Engineer: A tryptophan in the site gives this target its character: broad, flat and aromatic, with both greasy and positively charged neighbors. The target is the KTSC domain-containing protein from a Bacillota bacterium, and the binder is a nanobody. Both are numbered sequentially along the chains shown.

Target sequence: MNVMYSVEDFFVRIRQDAGKLKVTVWNSVGDKVVSDYVSAASLDKVWNNISKASSEAVVESIKERMK

Starting binder: DVQLVESGGGLVQAGGSLRLSCAASGFALSDFDMYWGRQAPGKGREWVSGISGPRGSAAYASSVKGRFTISRDNAKNTLYLQMNNLKPEDTALYYCVKFPDDDDFDEDPGRSTKYWGQGTQVTVSS

Predicted structure:
Amino acid sequence: MNVMYSVEDFFVRIRQDAGKLKVTVWNSVGDKVVSDYVSAASLDKVWNNISKASSEAVVESIKERMK
Amino acid sequence: DVQLVESGGGLVQAGGSLRLSCAASGFALSDFDMYWGRQAPGKGREWVSGISGPRGSAAYASSVKGRFTISRDNAKNTLYLQMNNLKPEDTALYYCVKFPDDDDFDEDPGRSTKYWGQGTQVTVSS
């Protein structure tokens, strides 16, 4: 999987990397606010950190694409 | 070997349109994620629009959504940005960027690659 899309004013890139997903999120000015690995086994704390650094809509968009 | 050459900028009145081009050489543009960024004088960089590689999924900043369209022409190996209903706040140096395959960058999009050109200036007068 290698996709790019936007949610609100965040830009999201998801790339498959060795059985995990590398997620990168930039805000509208180009600052990287998320650079992390996720999987179906990721704890809620990981998702909460991504949400706080960006938004819940970003987290939901990533989870949707993992299905 | 890899080069990106932006063109199509200029001076335009508010409400007008421009089409930017990014001619790529040294690689097949359709195989990579590409995007347009911009930087206004005295301001930081801003994401404008991106397009994913093989499937062509497109993303837009909220400030340009509905007015700008990213596209590419594989036969010409060229990325485009169609800009309609231009506003003075769209005034900036516009540049295209190629994402690397294995994505080992750490910074904003404009700094994560050695594959971007000098840009093309867009100036929108009121």
């Amino acid at each position: 999987m290698n996709v790019m899309y936007s949610v609100e004013d965040f830009f999201v890139r998801i790339r498959q990397d060795a059985g995990k997903l590398k997620v990168t999120v930039w805000n509208s000015v180009g600052d990287k606010v998320v650079s992390d690995y996720v999987s179906a086994a990721s704890l809620d704390k990981v998702w909460n950190n991504i949400s706080k650094a960006s938004s819940e809509a970003v987290v939901e968009s990533i989870k949707e694409r993992m299905k | 070997d890899v080069q990106l050459v932006e063109s199509g900028g200029g001076l335009v009145q508010a409400g007008g349109s421009l089409r930017l081009s990014c001619a790529a050489s040294g690689f097949a543009l359709s195989d990579f994620d590409m995007y347009w960024g911009r930087q206004a004088p005295g301001k930081g960089r801003e994401w404008v629009s991106g397009i994913s590689g093989p499937r062509g999924s497109a993303a837009y900043a909220s400030s340009v959504k509905g007015r700008f369209t990213i596209s590419r022409d594989n036969a010409k190996n060229t990325l485009y940005l169609q800009m309609n209903n231009l506003k003075p706040e769209d005034t900036a140096l516009y540049y295209c960027v190629k994402f690397p395959d294995d994505d080992d960058f750490d910074e904003d999009p404009g700094r994560s690659t050695k594959y971007w050109g000098q840009g093309t200036q867009v100036t929108v007068s009121s």

Where is that tryptophan, and what surrounds it?

Analyst: It is the target's W26. Around it lie the target's V3, M4, Y5 and F11, which offer greasy surface, and R13, K22 and K32, which carry positive charge. N2, S6 and S35 can form hydrogen bonds. Every structure and every binding effect here is computed, read from how a structure prediction model scores the interface; none is measured. The starting binder is our first reference, and the model does not settle on a way to dock it, so its contacts can't be read.

Engineer: The first candidate combines D33S in CDR1, G50K at the start of CDR2 and D106E in CDR3. The old contacts are unknown. Do these edits reduce how well the binder is predicted to hold the target?

Analyst: Yes, the predicted hold is reduced, and the reference stays. The new docking is also unsettled, so contacts can't explain it. One possibility is charge: D33S removes a negative group and G50K adds a positive one, neither an obvious help beside a basic target patch.

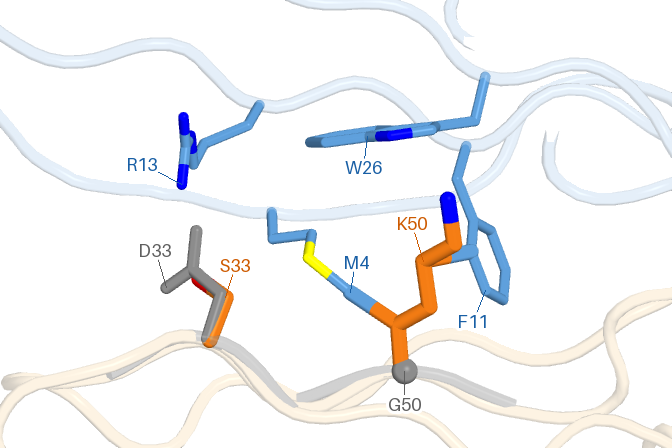
Close-up of D33S and G50K, with the old side chains in gray, the new ones in orange and the target's M4, F11, R13 and W26 in blue. Here and below, any dashes link polar atoms that lie close in one sampled model; only those that persist from model to model count as bonds in the text.

Engineer: From the same reference, the next candidate has D33N, plus F99P and E107D in CDR3. Again there are no trustworthy old contacts. Does this reduce the predicted affinity?

Analyst: Yes, affinity is predicted to decrease, so the reference is unchanged. D33N keeps the size but loses the charge, F99P swaps an aromatic ring for a rigid, smaller side chain, and E107D only shortens an acid. With no reliable docking, the loss can't be assigned to any of them.

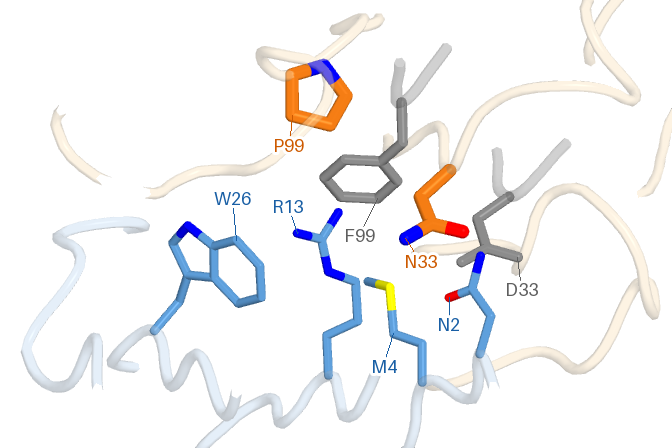
Close-up of D33N and F99P with the target's N2, M4, R13 and W26.

Engineer: Now G50D, F99L and E107D together, again with no readable contacts to start from. Would that be a gain or a loss for predicted binding?

Analyst: A predicted loss; the reference stays. F99L keeps a greasy side chain but gives up the ring, and G50D puts an acid where there was no side chain. The docking remains unclear, so the cause does too.

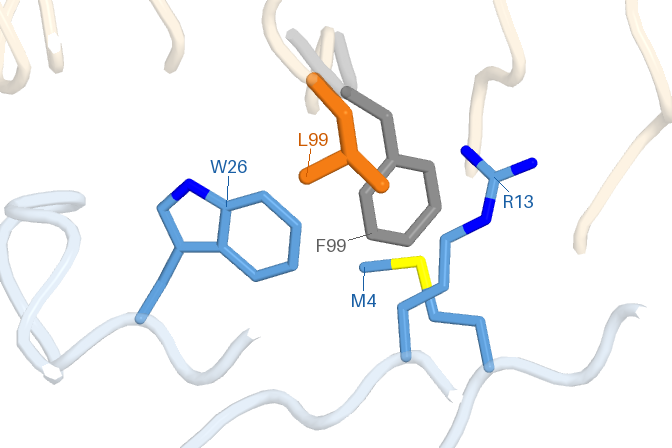
Close-up of F99L with the target's M4, R13 and W26.

Engineer: The next candidate has four edits: G50S and S57R in CDR2, F99M and D101Y in CDR3. The reference still shows no dependable contacts. Can I order it without worrying about losing binding?

Analyst: No, binding is predicted to drop, and the reference stays. S57R adds positive charge and D101Y removes negative charge, which may suit a basic patch poorly. That is only an inference, since the model gives no clear docking here either.

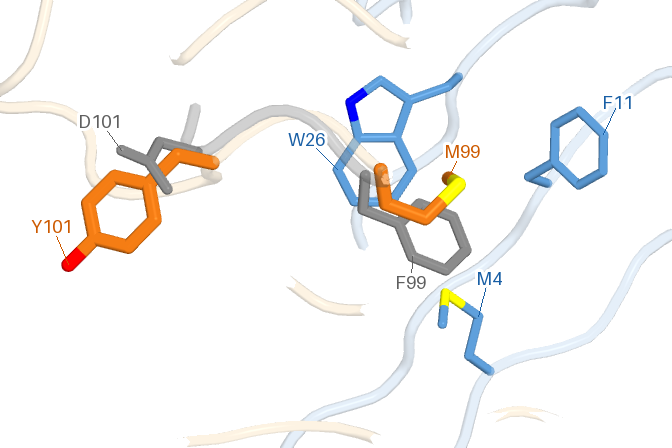
Close-up of F99M and D101Y with the target's M4, F11 and W26.

Engineer: Next come D33N, F99P and D106G, with the old contacts still unreadable. What outcome for binding would you anticipate?

Analyst: A predicted decline, so the reference is kept. Two negative charges disappear along with an aromatic ring, but no contacts show which change matters.

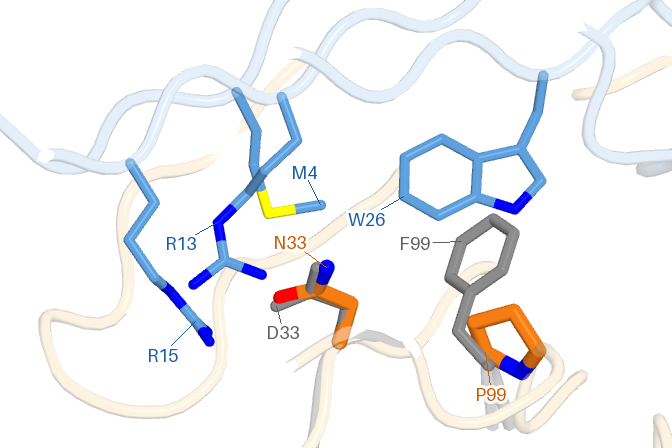
Close-up of D33N and F99P with the target's M4, R13, R15 and W26.

Engineer: This candidate has S52T in CDR2, with D106G and G110N in CDR3. All three old residues lack readable contacts. Do the edits weaken the predicted hold?

Analyst: No, the hold is predicted to become firmer, and this candidate is the new reference. T52 now lies against the target's V3, M4 and R13, while G106 and N110 make no lasting contact. Threonine's extra methyl group may help it cover that greasy surface, though the three edits arrive together and can't be ranked.

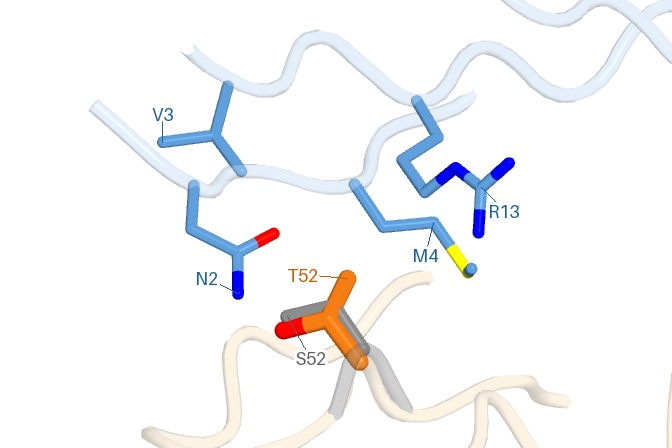
Close-up of S52T with the target's N2, V3, M4 and R13.

Engineer: From the new reference, take G53S and A58T in CDR2, with D102N and F105G in CDR3. A58 only grazes M4 and F105 only grazes K32; G53 and D102 have no lasting contact. Does this reduce predicted affinity?

Analyst: No, affinity is predicted to stay about the same, and the edits are not carried forward. The backbone of S53 hydrogen-bonds to N2, N102 hydrogen-bonds to R13, and T58 brushes M4 and Y5. Against that, D33 loses its contact with M4 and T52 its contact with R13. Gains and losses may simply offset each other.

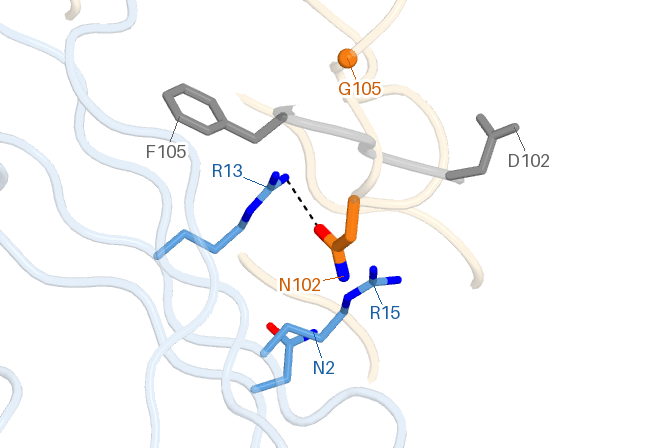
Close-up of F105G and D102N with the target's N2, R13 and R15.

Engineer: Next are A58I, D103E, F105L and P109Q. D103 forms a salt bridge with K32, A58 and F105 make only light contact with M4 and K32, and P109 touches nothing steadily. Gain or loss?

Analyst: A predicted loss; the reference stays. The docking becomes unsettled. D103E keeps the charge but is longer, and A58I is much bulkier in a spot where alanine barely met the target. Either could disturb the fit, but the contacts can't decide.

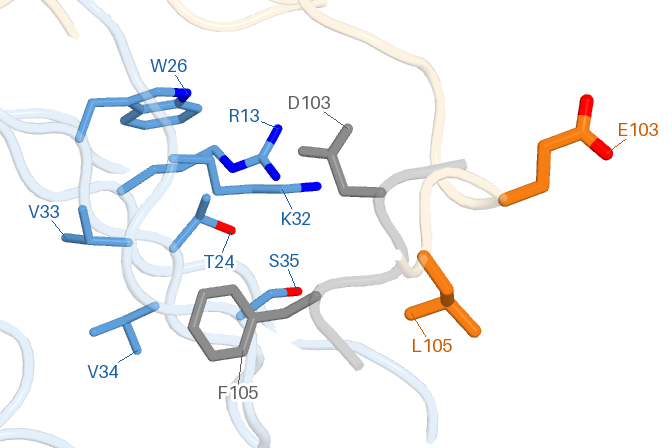
Close-up of F105L and D103E with the target's R13, T24, W26, K32, V33, V34 and S35.

Engineer: Now L29F in CDR1 with P54D in CDR2. L29 has no steady contact, and P54 lightly meets N2. Can I order this without fearing a loss of binding?

Analyst: Yes, binding is predicted to improve, and this becomes the reference. D54 hydrogen-bonds to N2, while F29 still touches nothing steadily. A polar acid probably suits the polar asparagine better than proline does, though L29F may contribute indirectly.

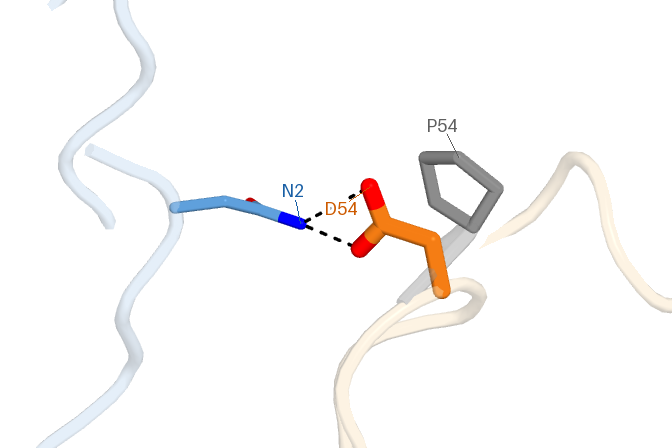
Close-up of P54D with the target's N2.

Engineer: The next candidate has D33Y, S57N, A59S and D102I. D33 sits against M4 and R13 and forms a salt bridge with R13. S57 lies against V3, and its side chain hydrogen-bonds to M4's backbone. A59 rests on M4, Y5 and F11, and D102 pairs with K32. What would you anticipate?

Analyst: A large predicted decline; the reference stays. No clear docking survives. D33Y and D102I remove both acids that paired with basic target residues, which is a likely contributor, but S57N and A59S change at the same time.

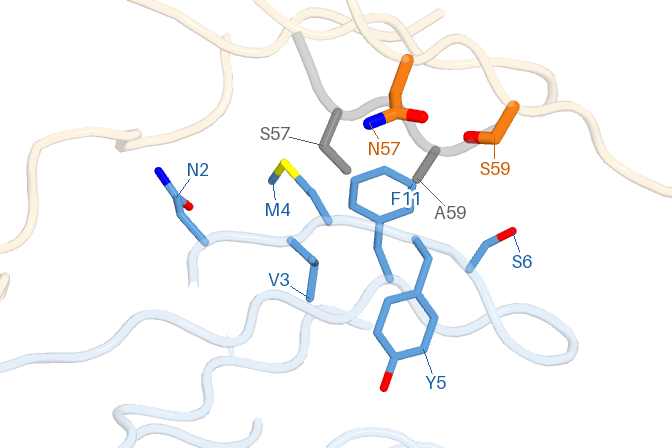
Close-up of A59S and S57N with the target's N2, V3, M4, Y5, S6 and F11.

Engineer: Try T52V, A59F and K114N. T52 covers M4 and R13, A59 sits against M4, Y5 and F11, and K114, in CDR3, just reaches G30. Is the predicted hold reduced?

Analyst: Yes, greatly, and the reference is kept. The docking is lost. Phenylalanine is far larger than alanine, so A59F may crowd a close contact, but T52V and K114N can't be excluded.

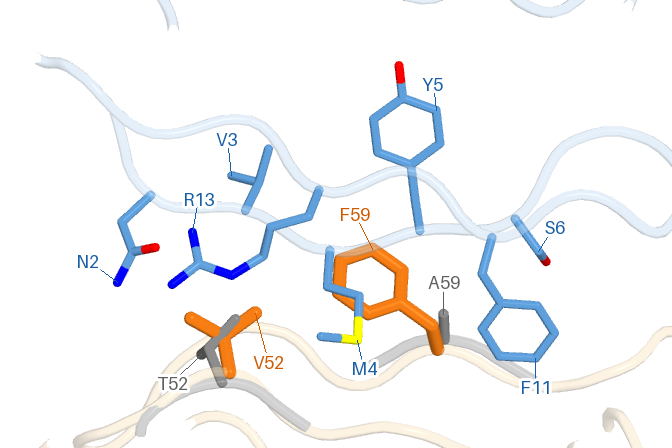
Close-up of A59F and T52V with the target's N2, V3, M4, Y5, S6, F11 and R13.

Engineer: A smaller set: A59T and K114Y. The old contacts are the same, with A59 on M4, Y5 and F11 and K114 lightly on G30. Does predicted affinity fall?

Analyst: Yes, it is predicted to fall far, so the reference stays. The docking is again unsettled. A59T adds modest bulk and a hydroxyl; K114Y trades a charged chain for a ring. The contacts don't say which one is at fault.

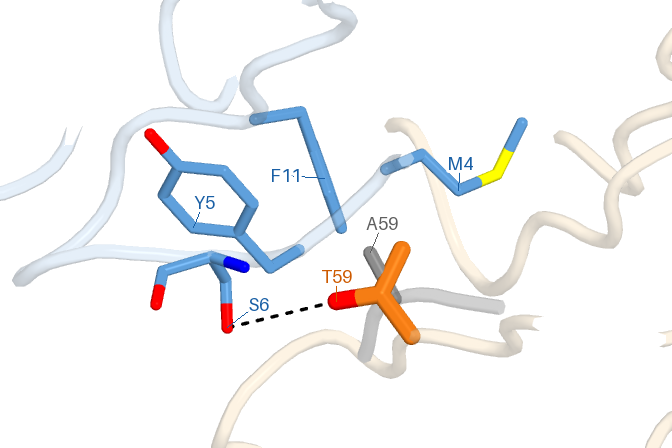
Close-up of A59T with the target's M4, Y5, S6 and F11.

Engineer: A59T returns, now with F99P, F105G and E107R in CDR3. A59 still rests on M4, Y5 and F11, F99 lies against W26, and F105 and E107 have no steady contact. Gain or loss?

Analyst: A large predicted gain, and the new reference. T59 keeps its greasy contacts and hydrogen-bonds to both the backbone and side chain of S6. P99 still meets W26, while G105 and R107 touch nothing steadily. Elsewhere, Y35 now reaches F11 and D102 hydrogen-bonds to S35. Threonine's hydroxyl plausibly helps, but A59T fell short alongside K114Y, so its surroundings seem to matter.

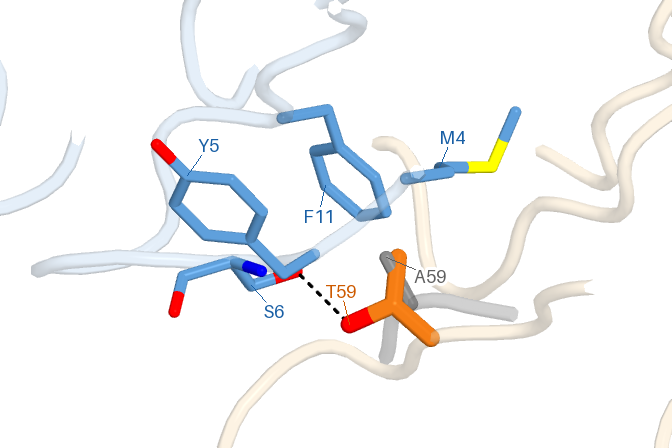
Close-up of A59T with the target's M4, Y5, S6 and F11.

Engineer: From here, D33N, T59A and T113D. D33 contacts M4 and pairs with R13; T59 has the contacts you just described; T113, in CDR3, has none that last. Can I order it safely?

Analyst: No, binding is predicted to drop sharply, and the reference stays. The binder shifts on the target. N33 keeps M4 but loses the R13 salt bridge, and A59 loses F11 and both hydrogen bonds. D103 gains a salt bridge with R13, but T52 loses R13 and D102 loses K32 and S35. The lost charge pairing and hydrogen bonds fit the decline, without separating the edits.

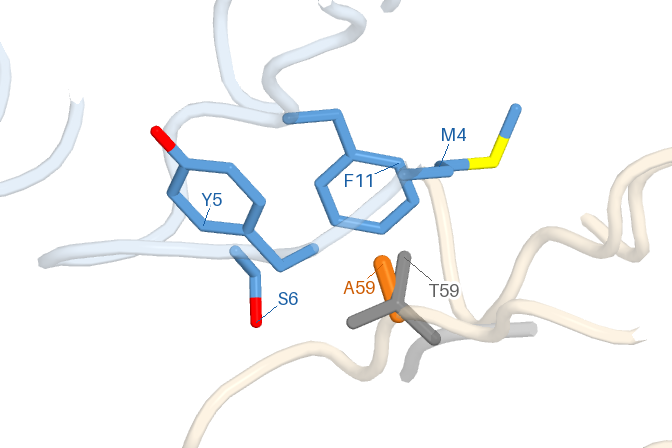
Close-up of T59A with the target's M4, Y5, S6 and F11.

Engineer: Next, T52I with P100K. T52 lies against M4 and R13, and P100, in CDR3, against W26. What do you anticipate?

Analyst: A large predicted decline; the reference is unchanged. No dependable docking remains. P100K puts a charged, flexible chain where a compact greasy one met the tryptophan, a plausible cost, though T52I may share the blame.

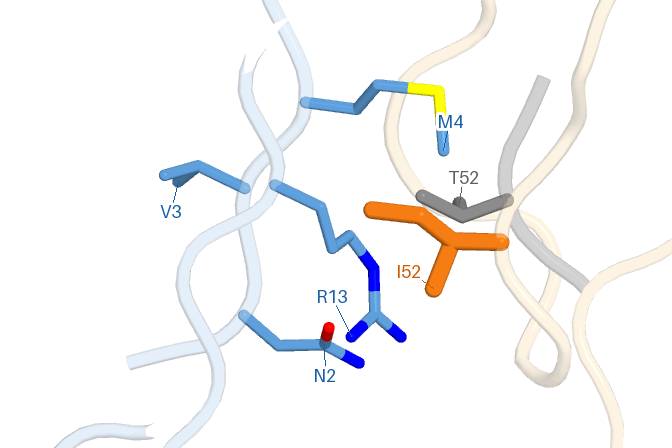
Close-up of T52I with the target's N2, V3, M4 and R13.

Engineer: Now G50Q, D54Y and D103T. G50 lightly meets M4 and F11, D54 hydrogen-bonds to N2, and D103 forms a salt bridge with K22 while sitting uncomfortably near the acidic D17. Is the predicted hold reduced?

Analyst: Yes, by a wide margin; the reference stays. The docking is lost. D103T relieves the repulsion from D17 but also gives up the charge that pairs with K22. D54Y and G50Q both add bulk, so the cause stays open.

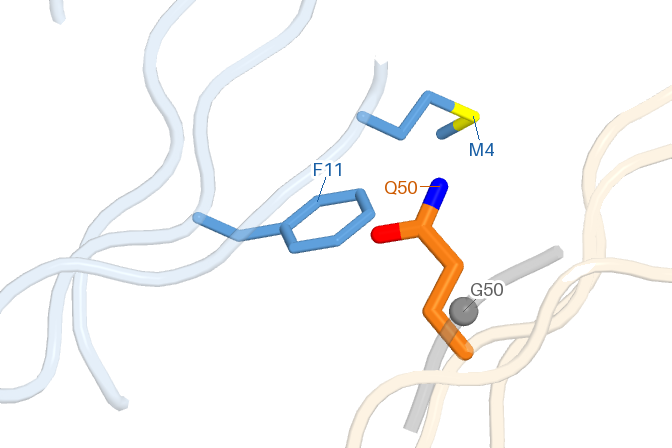
Close-up of G50Q with the target's M4 and F11.

Engineer: This candidate has D31W, D33N and Y35W in CDR1, and I51L in CDR2. D33 pairs with R13, Y35 lies on M4 and F11 and hydrogen-bonds to W26, I51 grazes M4, and D31 has no steady contact. Does predicted affinity decrease?

Analyst: Yes, greatly, and the reference is kept. No clear docking remains. D33N removes the charge facing R13, and Y35W puts a larger ring system into a close contact. Either may hurt, and the combination hides their shares.

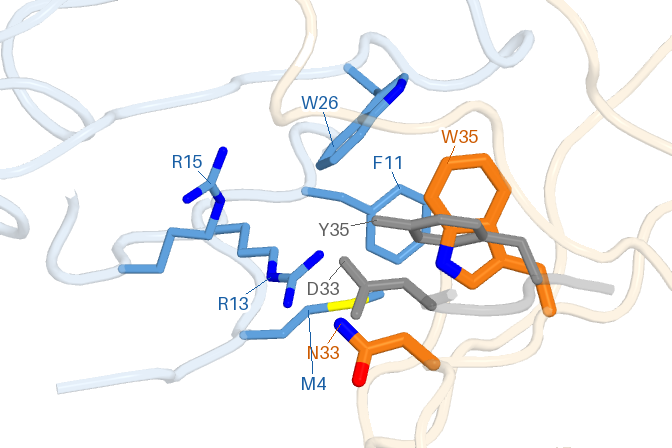
Close-up of Y35W and D33N with the target's M4, F11, R13, R15 and W26.

Engineer: Next, S57I and K114E. S57 touches V3 and M4, and its side chain hydrogen-bonds to M4's backbone. K114's side chain does the same to G30's backbone. Gain or loss?

Analyst: A large predicted loss; the reference stays. The docking becomes unsettled. Isoleucine's side chain can't hydrogen-bond, so S57I must give up that link to M4, a likely part of the cost. K114E reverses a charge and may add to it.

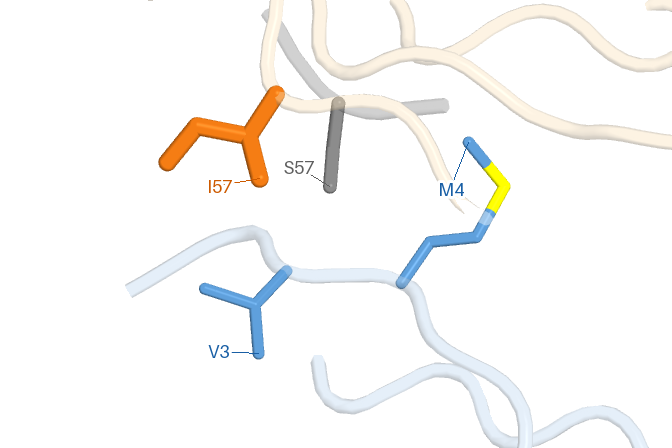
Close-up of S57I with the target's V3 and M4.

Engineer: And D54S, A58T, T59A and P100K? D54 hydrogen-bonds to N2, A58 grazes M4, T59 lies on M4, Y5 and F11 with hydrogen bonds to S6, and P100 rests on W26. Can I order this without losing binding?

Analyst: No, binding is predicted to drop far, so the reference stands. S54 only brushes N2, T58 lightly meets M4 and Y5, A59 keeps its greasy contacts but loses both hydrogen bonds, and K100 leaves W26. Y35 also loses F11, S62's backbone loses D9, and D102 loses S35. Losing several polar links plus a contact on the tryptophan fits the result, but no single edit can be blamed.

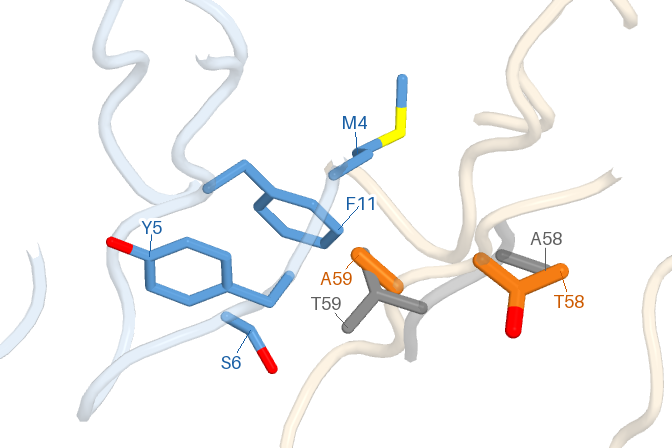
Close-up of T59A and A58T with the target's M4, Y5, S6 and F11.

Engineer: Which candidate is the overall best, then?

Analyst: The one with A59T, F99P, F105G and E107R, built on the two earlier improvements. It is predicted to bind far better than the starting design.

Final binder: DVQLVESGGGLVQAGGSLRLSCAASGFAFSDFDMYWGRQAPGKGREWVSGITGDRGSATYASSVKGRFTISRDNAKNTLYLQMNNLKPEDTALYYCVKPPDDDDGGRDPNRSTKYWGQGTQVTVSS

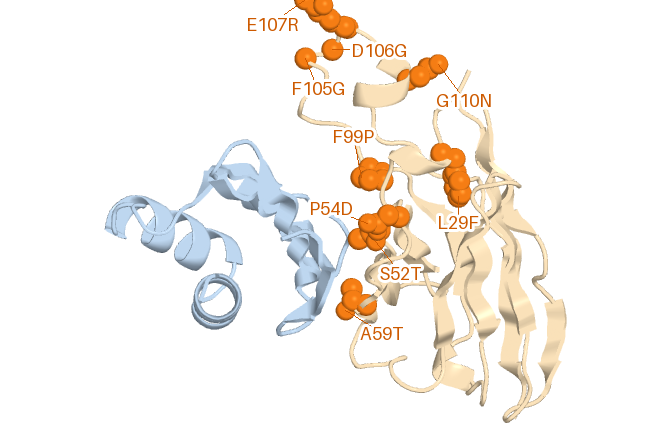
The whole final complex, with the target in pale blue, the binder in pale orange and the side chains that differ from the start as orange spheres.

Engineer: What does this target want from a binder?

Analyst: The predictions favor three things. First, compact or aromatic greasy contact around W26 and F11: Y35 and the framework residue W47 reach both, and P99 and P100 cover W26. P100K appears in two sharp declines. Proline at 99 is less certain, since it also appears in two early losing candidates.

Second, acids facing the basic residues: D33 toward R13, D102 toward K32 and D103 toward K22. Every candidate that replaces D33 is predicted to do worse, always with other edits present. D102N is roughly neutral in an earlier mixture, so that position may tolerate more. D103 is a compromise, because D17 is close by.

Third, small polar side chains along CDR2: T52 against M4 and R13, D54 to N2, S57 to M4's backbone and T59 to S6. Bulky or purely greasy replacements there accompany losses, as does every side chain tried in place of G50. K114, which reaches G30's backbone, also looks worth keeping.

Avoid trading away these charges and hydrogen bonds for bulk, and test the edits singly, because nearly all these lessons come from combinations. Whether any of these designs really binds is still unknown.